User: What surface of the target does this antibody Fv cover? The target is an anti-sigma factor antagonist from Hydrogenophilales bacterium 28-61-23.

Target: MQIKLEAAPNKAVLKLNGRFDFHSHRDFRTAYEDAMQETGVHEIVIDFQDVDYLDSSALGMLLLLREKSEAVGKTVSLTGLQGMVKQVLEIANFGKLFTVTG

Starting binder: VH: QVQLVQSGAEVKKPGASVKVSCKASGYVFVVFPVNWVRQAPGQGLEWMGWILAIFDETNYAQKVQGRVTMTADTSTSTAYMDLRSLRSDDTAVYYCARLDPDFPGGEGMDKEVWGQGTTVTVSS VL: DIVMTQTPLSLSVTPGQPASISCKSSQSLLNSYGYTSLYWYLQKPGQPPQLLIYEASNRASGVPDRFSGSGSGTDFTLKISRVEAEDVGIYYCMQGLELPYTFGQGTKVEIK

Backbone model:
Amino acid sequence: MQIKLEAAPNKAVLKLNGRFDFHSHRDFRTAYEDAMQETGVHEIVIDFQDVDYLDSSALGMLLLLREKSEAVGKTVSLTGLQGMVKQVLEIANFGKLFTVTG
Amino acid sequence: QVQLVQSGAEVKKPGASVKVSCKASGYVFVVFPVNWVRQAPGQGLEWMGWILAIFDETNYAQKVQGRVTMTADTSTSTAYMDLRSLRSDDTAVYYCARLDPDFPGGEGMDKEVWGQGTTVTVSS
Amino acid sequence: DIVMTQTPLSLSVTPGQPASISCKSSQSLLNSYGYTSLYWYLQKPGQPPQLLIYEASNRASGVPDRFSGSGSGTDFTLKISRVEAEDVGIYYCMQGLELPYTFGQGTKVEIK
Repeated sequence: MQIKLEAAPNKAVLKLNGRFDFHSHRDFRTAYEDAMQETGVHEIVIDFQDVDYLDSSALGMLLLLREKSEAVGKTVSLTGLQGMVKQVLEIANFGKLFTVTG
Repeated sequence: QVQLVQSGAEVKKPGASVKVSCKASGYVFVVFPVNWVRQAPGQGLEWMGWILAIFDETNYAQKVQGRVTMTADTSTSTAYMDLRSLRSDDTAVYYCARLDPDFPGGEGMDKEVWGQGTTVTVSS
Repeated sequence: DIVMTQTPLSLSVTPGQPASISCKSSQSLLNSYGYTSLYWYLQKPGQPPQLLIYEASNRASGVPDRFSGSGSGTDFTLKISRVEAEDVGIYYCMQGLELPYTFGQGTKVEIK
């Protein structure tokens, strides 16, 4: 999986490309930890538009991101949900845990 | 607080079945595997299998394959382990545990939790 | 299946003295992502197992720093720098690299 960080006013957008699975852990953590350290960032947006697969490890990483973000007063939003990714996140009921947009 | 609470002790005869429940709270139940581990009296720990509810995926230890069914009720966040054709050597304490060695960086394992155990006694 | 072998199977330790437990696996526990899938547990009398060490050397939350894990490949060690009365119980190593997950036979630690 490739991750592109895009800055916007008050938010950091992590654009994910490819498969979000166990092998993505280190790159994903590095990307969101960088965003979490920015004092002007209060929302972290995860864009799934170009993600075609995710496993349970990816879901766990999202839950961990949420926990760490809440600890520093930042929120997490999910966008670009489609196909298999949208179905899996609906089964996990992530709409109750994350702001879902787009 | 992450918590796993198991059903009470059972006494069974050989050939019967037992179904142990494990109710989860404090975490997103469907995302993390629930493992079942048993311990015969005076013996070590034996992994029996796990269930991952989000994908309805199970894995069973070969020793119990064919006699065990692991299920989950996502509406109550409860995992079940059904062991059939009981034998005297199935006498053990049965634990459910949230553990995931596959979660990278160990952070999932750092939040590992075990149920209190369910004693199953199989005797004639 | 990966065989996990613990030595010794029993330890009697004077309070305040160190203890050391060895765990050997029948194959390397290094996974393809570069983590070592070796875990240490303490089962206190009448209680479920509790995690002490994950990934060979990392202490779980709330575990006192007198516990340390080391090793790589197939050879692992749990050390207790100063054994206290609350450390009594059975210590297990576990591999999580391959299913079925397997445990060592256990090491019973007692205070003398």

Expert: A largely helical face, with a hydrophobic patch flanked by polar and charged residues. Every structure and outcome here is predicted rather than measured. Numbering runs sequentially along each chain. Binder residues are marked HC (heavy chain) or LC (light chain), and unmarked residues are the target's. The baseline is the best design so far.

User: How's binding affected by HC Ile54Trp, HC Pro104Ala and HC Glu107Arg?

Expert: HC Ile54, in CDR-H2, packs against Leu59, Val88, Ile91 and Ala92. In CDR-H3, HC Pro104 meets Phe22 and His25, and HC Glu107 forms salt bridges with Arg29 and Lys68. Predicted binding falls sharply, leaving no reliable pose. Arginine would face like charges and tryptophan may crowd its site, though neither is tested alone.

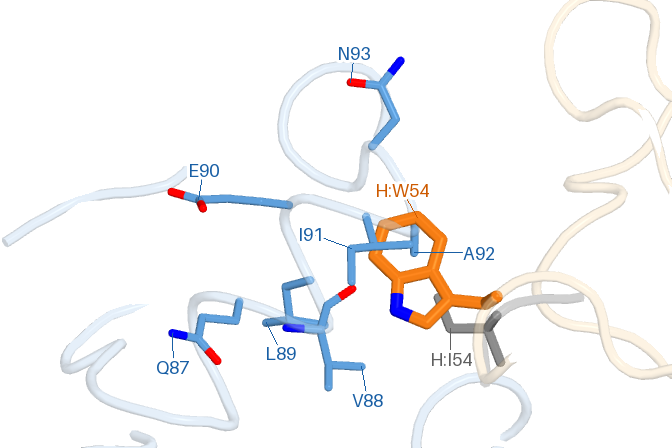
HC Ile54Trp laid onto the earlier pose near Val88, Ile91 and Ala92, with the old side chain gray, the new orange and target residues blue. Dashes in these pictures mark polar contacts in a single prediction; the text goes by what most predictions agree on, which may be fewer bonds.

User: Could you help me understand how HC Phe32Thr, HC Pro104Leu and LC Ser32Asn affect recognition?

Expert: HC Phe32, in CDR-H1, rests on Leu63, HC Pro104 has a backbone hydrogen bond to His25, and LC Ser32, in CDR-L1, has no steady contact. Predicted recognition suffers. HC Leu104 keeps proline's contacts and LC Asn32 adds none, but HC Thr32 and its neighbour HC Val31 both lose Leu63. That lost hydrophobic cover is the likeliest cost.

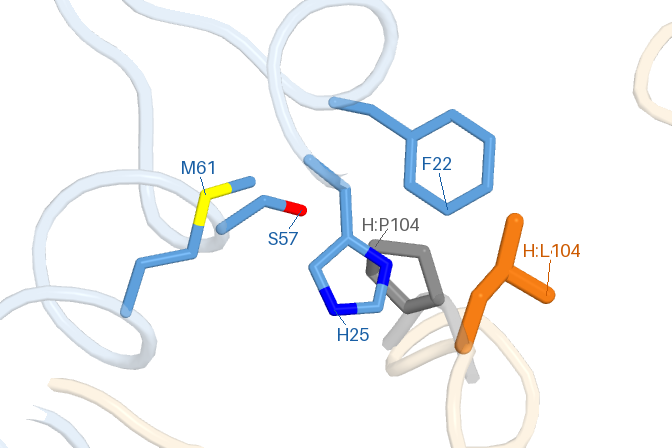
HC Pro104Leu beside Phe22 and His25.

User: Thinking about HC Ile54Leu, HC Phe55Arg and LC Asn31Phe. Worth it?

Expert: HC Ile54 and HC Phe55 share Val88, the latter also covering Asp55 and Ser56, while LC Asn31 has no stable partner. Probably not: a steep drop is predicted, and the complex becomes uncertain. Putting a charge beside Val88 may be costly.

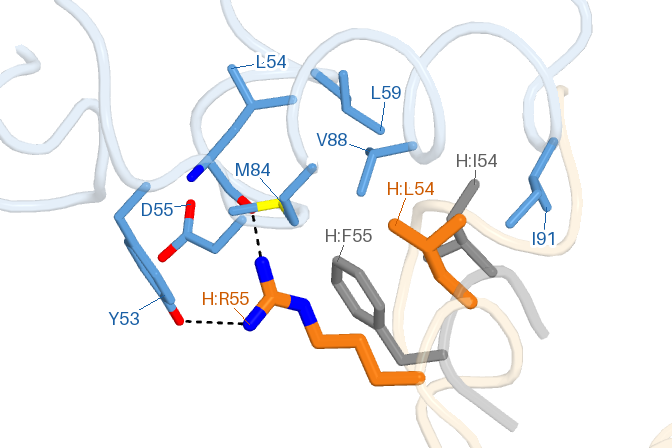
HC Phe55Arg and HC Ile54Leu near Asp55, Leu59 and Val88.

User: Would HC Phe32Tyr, HC Ile54Thr and LC Tyr33Phe keep, gain or lose binding?

Expert: The original residues touch Leu63, the patch around Ile91, and Phe22 and His23, respectively. The variant is expected to lose much of its binding, with no dependable placement. Both HC swaps bring hydroxyls to nonpolar surface, where they may lack partners.

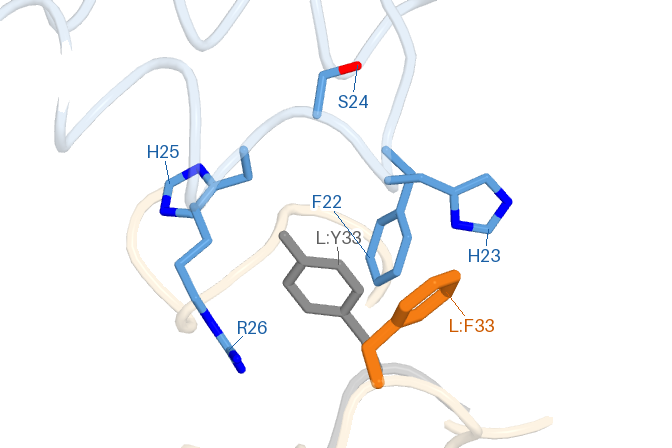
LC Tyr33Phe near Phe22 and His23.

User: What do HC Ile54Val, HC Gly105Gln and LC Tyr33Glu do to binding?

Expert: HC Ile54 spans Leu59 to Ala92, HC Gly105 grazes His25, and LC Tyr33 lies against Phe22 and His23. Predicted binding improves, so all three enter the baseline. HC Val54 retains Leu59 and Ile91, and HC Gln105 makes no lasting contact. LC Glu33 packs against Phe22 and His25, hydrogen-bonds to His23 and makes a backbone hydrogen bond with Arg26. These polar links may outweigh the reduced packing.

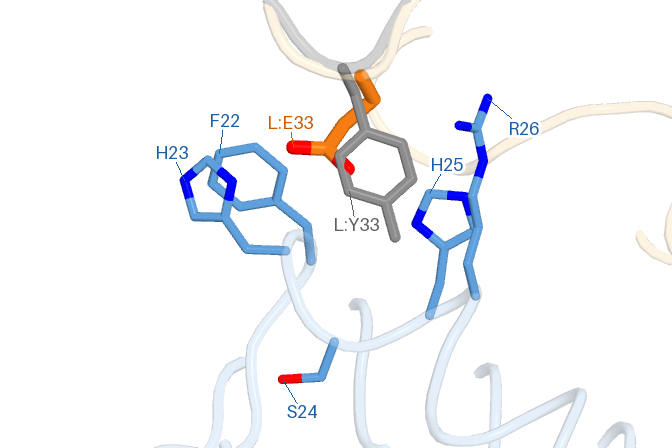
LC Tyr33Glu among Phe22, His23, His25 and Arg26.

User: How does recognition respond to HC Phe32Val, HC Leu52Ile and HC Phe103Tyr?

Expert: HC Phe32 covers Leu63, HC Leu52 meets Ser56, and HC Phe103 lies over Gly60 and Met61. Predicted recognition suffers badly, and no convincing pose emerges. Reshaping these contacts together may spoil a close fit.

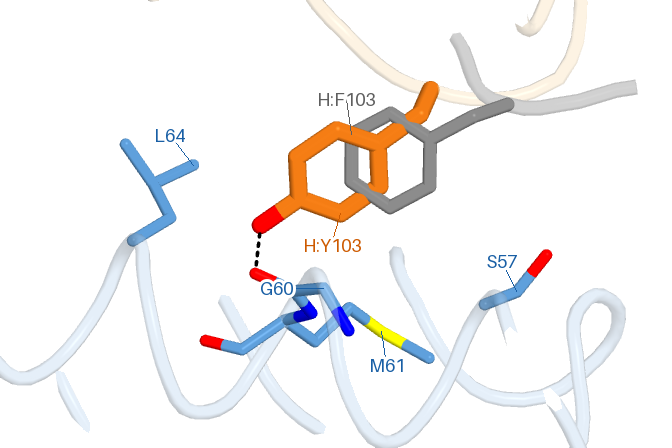
HC Phe103Tyr near Gly60 and Met61.

User: Are HC Pro101Ile, HC Asp110Glu and HC Glu112Ala worth it?

Expert: All sit in CDR-H3 without steady target contact. Probably, yes: a gain is predicted, and they join the baseline. The new side chains also stay clear of the target, but HC Asp102 gains a backbone hydrogen bond to Ser57 and HC Phe103 reaches Ser56. The loop may settle into a better shape.

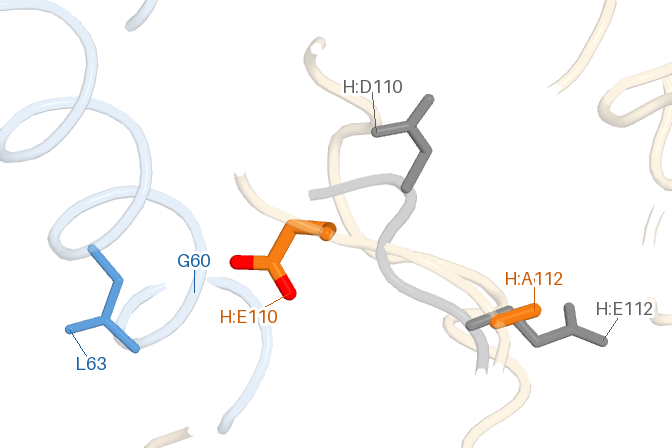
HC Asp110Glu and HC Glu112Ala, with the old binder laid onto the new pose and Gly60 and Leu63 drawn.

User: Is binding kept, gained or lost with HC Phe55Leu, HC Asp102Leu and LC Glu33Tyr?

Expert: HC Phe55 now covers Leu54, Asp55, Ser56 and Val88. HC Asp102 touches Phe22 and Ser57, and LC Glu33 engages Phe22, His23 and Arg26. A heavy loss is expected, with no trustworthy pose. The starting design accommodates LC Tyr33, so suspicion falls on the HC swaps, which remove a broad ring and a loop charge.

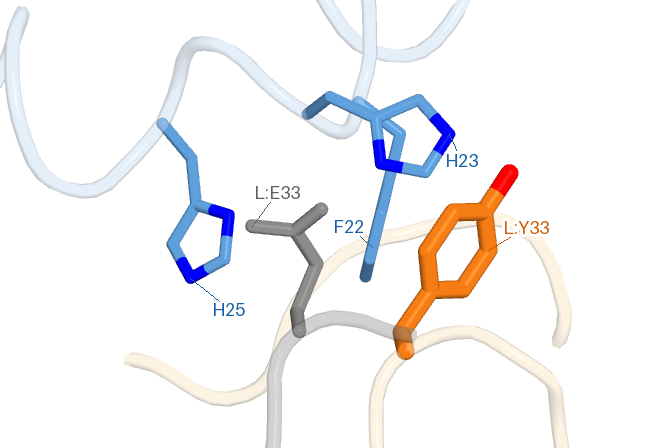
LC Glu33Tyr near Phe22, His23 and His25.

User: How's binding affected by HC Leu52Ile, LC Glu33Lys and LC Gly34Pro?

Expert: HC Leu52 sits against Ser56, LC Glu33 bonds to His23 and Arg26, and LC Gly34 has no regular contact. Negatively, the predictions say. HC Ile52 only skims Ser56, LC Lys33 keeps just Phe22, and LC Pro34 brushes Arg26. LC Tyr35 also loses His25 and Arg26. A positive charge probably suits this basic edge poorly, and proline may distort the loop.

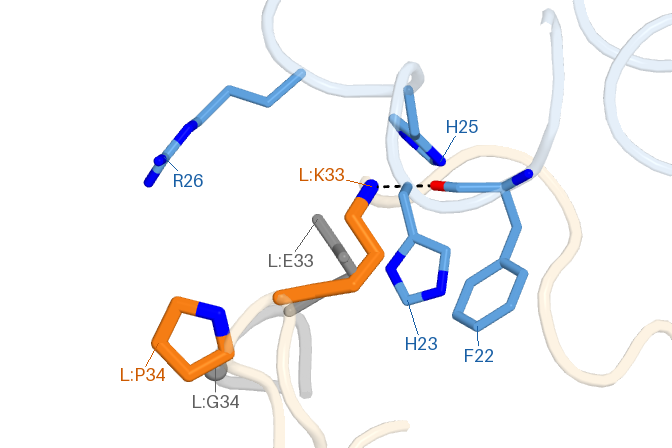
LC Glu33Lys and LC Gly34Pro near His23 and Arg26.

User: What happens to recognition with HC Val30Tyr, HC Asp102Tyr and HC Met109Lys?

Expert: HC Val30 touches Ala92, HC Asp102 meets Phe22 and Ser57, and HC Met109 lies on Leu63 and Leu64. Predicted recognition deteriorates greatly, and the binder finds no clear position. The rings may be too bulky, and lysine brings charge to a leucine surface.

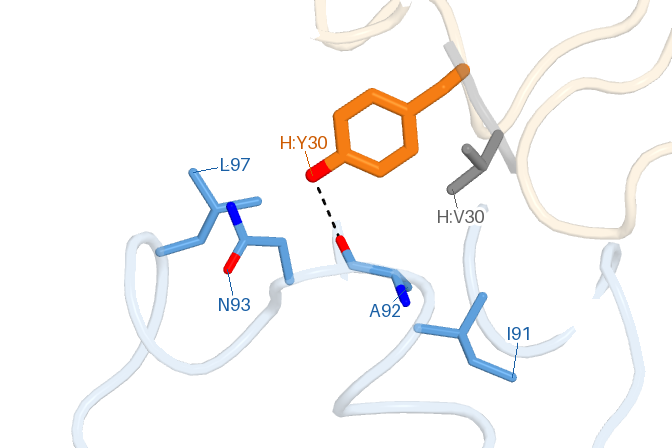
HC Val30Tyr near Ile91 and Ala92.

User: Considering LC Glu33Asp, LC Gly34Ala and LC Tyr35Val. Worth it?

Expert: LC Glu33 engages Phe22, His23 and Arg26, LC Gly34 lies free, and LC Tyr35 packs against His25 and Arg26, hydrogen-bonding to the latter. Not for binding: essentially no change is expected, so the baseline stays. LC Asp33 preserves the bonds to His23 and Arg26, LC Ala34 adds nothing, and LC Val35 hardly reaches Arg26. A shorter acid apparently suffices, and the ring seems dispensable.

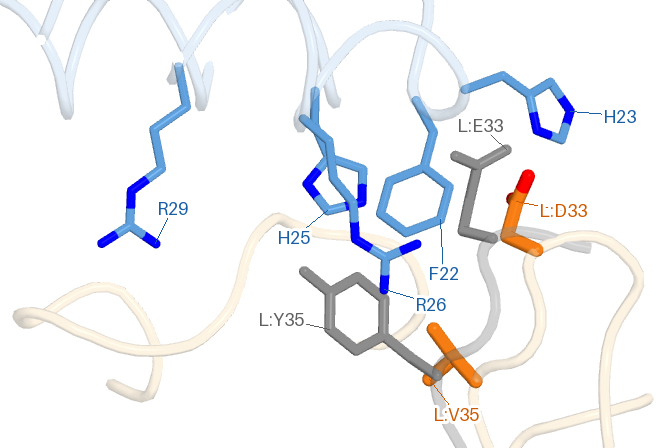
LC Glu33Asp and LC Tyr35Val near His23, His25 and Arg26.

User: Should HC Phe32Ile, HC Phe55Tyr and HC Phe103Tyr keep, gain or lose binding?

Expert: These rings cover Leu63, the stretch from Leu54 to Ser56 plus Val88, and Ser56 and Ser57, respectively. A large loss is predicted, without a credible pose. The added hydroxyls may lack room, or isoleucine may cover Leu63 poorly.

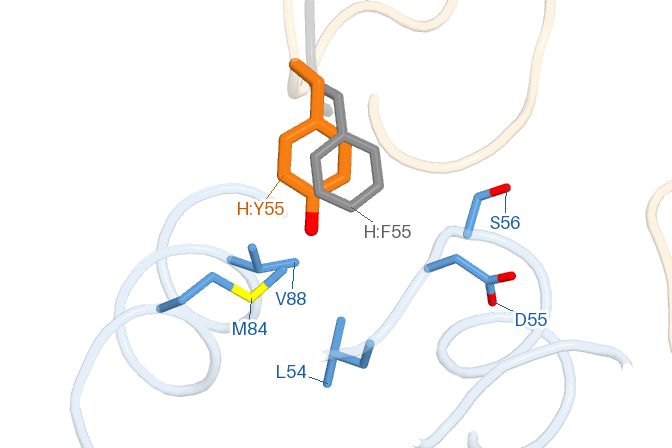
HC Phe55Tyr laid onto the earlier pose near Asp55, Met84 and Val88.

User: What's the effect on binding of HC Phe32Leu, HC Asp102Ser and HC Phe103Gly?

Expert: HC Phe32 contacts Leu63, HC Asp102 contacts Phe22 and Ser57, and HC Phe103 contacts Ser56 and Ser57. The predicted effect is strongly negative, and the pose is unresolved. Every side chain shrinks, which probably leaves gaps, and glycine may loosen CDR-H3.

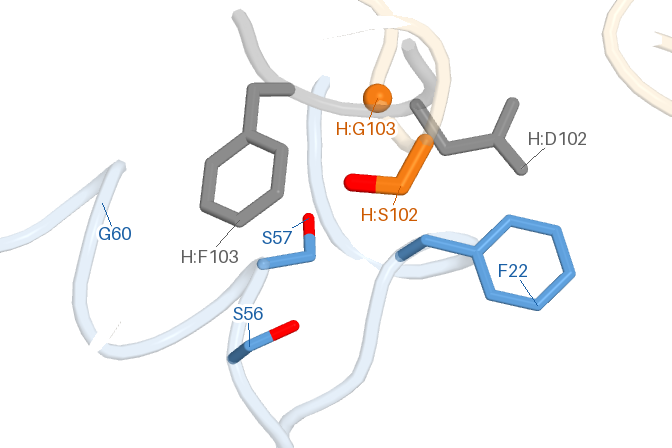
HC Phe103Gly and HC Asp102Ser near Phe22, Ser56 and Ser57.

User: Help me understand recognition with HC Leu52Thr, LC Gly34Leu and LC Tyr35Pro.

Expert: HC Leu52 meets Ser56, LC Gly34 has no settled partner, and LC Tyr35 covers His25 and Arg26. Recognition is predicted to suffer. HC Thr52 scarcely reaches Ser56 and LC Pro35 just brushes His25. LC Leu34 gains Phe22 and His23, but LC Glu33 loses Phe22. Since valine is tolerated at LC 35, weaker Ser56 packing or a distorted CDR-L1 seems a likelier cause than the missing ring.

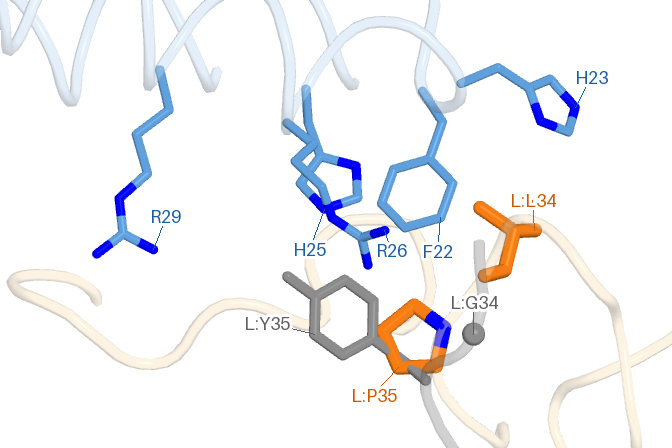
LC Tyr35Pro and LC Gly34Leu near Phe22, His23 and His25.

User: HC Gly108Ser, LC Glu33Tyr and LC Glu98Gln: worth it?

Expert: HC Gly108 grazes Glu67, LC Glu33 hydrogen-bonds to His23, and LC Glu98, in CDR-L3, makes no steady contact. Probably, yes: predicted binding rises, making this the baseline. HC Ser108 hydrogen-bonds to Glu67, while LC Gln98 stays out of contact. LC Tyr33 gives up the His23 bond but keeps the Phe22 and His23 packing and the backbone bond with Arg26. LC Tyr35 loses His25 and Arg26. The serine bond is a plausible source of the gain, though it isn't isolated.

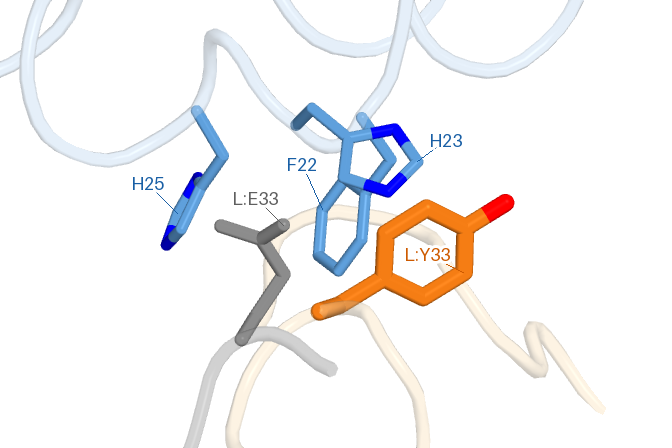
LC Glu33Tyr beside Phe22, His23 and His25.

User: Would HC Phe32Ile, HC Asp102Glu and LC Tyr33Arg keep, gain or lose binding?

Expert: HC Phe32 rests on Leu63, HC Asp102 has its backbone bond to Ser57, and LC Tyr33 meets Phe22, His23 and Arg26. Binding is expected to drop steeply, with no secure pose. Arginine near Arg26 may be repelled, as lysine may be, but either HC swap could also be responsible.

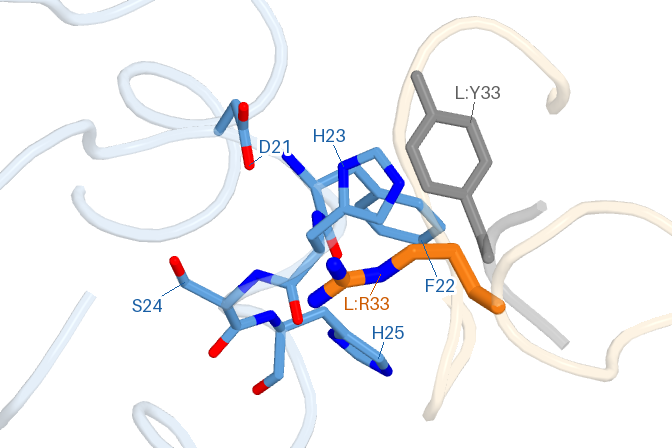
LC Tyr33Arg laid onto the earlier pose near Phe22, His23 and His25.

User: How's binding affected by HC Val31Phe, HC Val54Gly and LC Tyr33Phe?

Expert: HC Val31 nestles among Leu59, Leu63 and Phe94, HC Val54 touches Leu59 and Ile91, and LC Tyr33 lies on Phe22 and His23. Very negatively, by prediction, and no firm pose remains. Phenylalanine may overfill the HC 31 site while glycine empties the adjoining one.

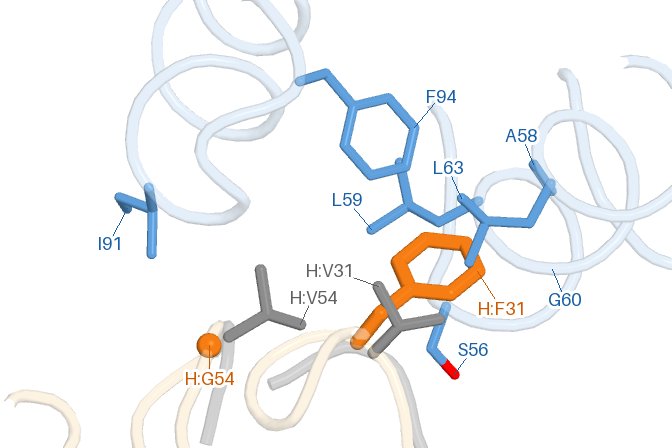
HC Val31Phe and HC Val54Gly laid onto the earlier pose near Leu59, Ile91 and Phe94.

User: Which design is best overall, and what does this target want?

Expert: The best carries HC Pro101Ile, HC Gly105Gln, HC Gly108Ser, HC Asp110Glu, HC Glu112Ala, HC Ile54Val and LC Glu98Gln, with LC 33 back to tyrosine. It is predicted to bind far better than the start, with a confident interface.

Final binder: VH: QVQLVQSGAEVKKPGASVKVSCKASGYVFVVFPVNWVRQAPGQGLEWMGWILAVFDETNYAQKVQGRVTMTADTSTSTAYMDLRSLRSDDTAVYYCARLDIDFPQGESMEKAVWGQGTTVTVSS VL: DIVMTQTPLSLSVTPGQPASISCKSSQSLLNSYGYTSLYWYLQKPGQPPQLLIYEASNRASGVPDRFSGSGSGTDFTLKISRVEAEDVGIYYCMQGLQLPYTFGQGTKVEIK

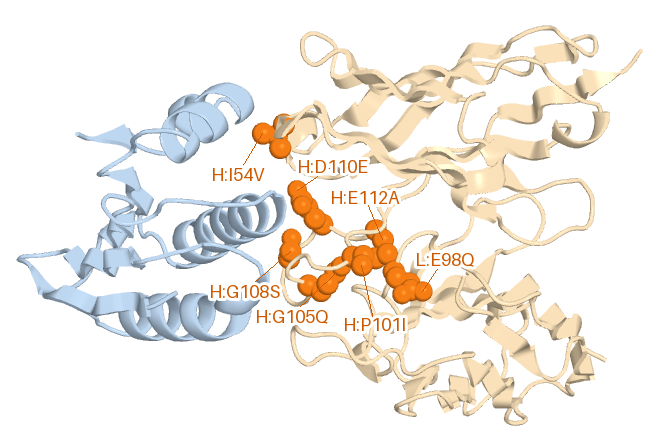
The whole final complex, with the target pale blue, the binder pale orange and side chains that differ from the start as orange spheres.

Expert: The predictions favor compact hydrophobic residues at HC 30, 31 and 54 against the patch of Leu59, Ile91, Ala92 and Phe94. They favor phenylalanine at HC 32 over Leu63 and at HC 55 over Val88, with leucine at HC 52 against Ser56. In CDR-H3, the preferred arrangement has HC Asp102 and HC Phe103 at Ser57, HC Pro104 against Phe22 and Met61, HC Glu107 between Arg29 and Lys68, and a small hydrogen-bond donor, HC Ser108, at Glu67. At LC 33, tyrosine or an acid suits the edge around His23 and Arg26.

Because the swaps come in groups, individual preferences remain inferences. On that footing, the predictions argue against positive charge facing Arg26, Arg29 or Lys68, prolines at LC 34 or 35, replacing the interface phenylalanines, and bulky or polar side chains on the hydrophobic patch.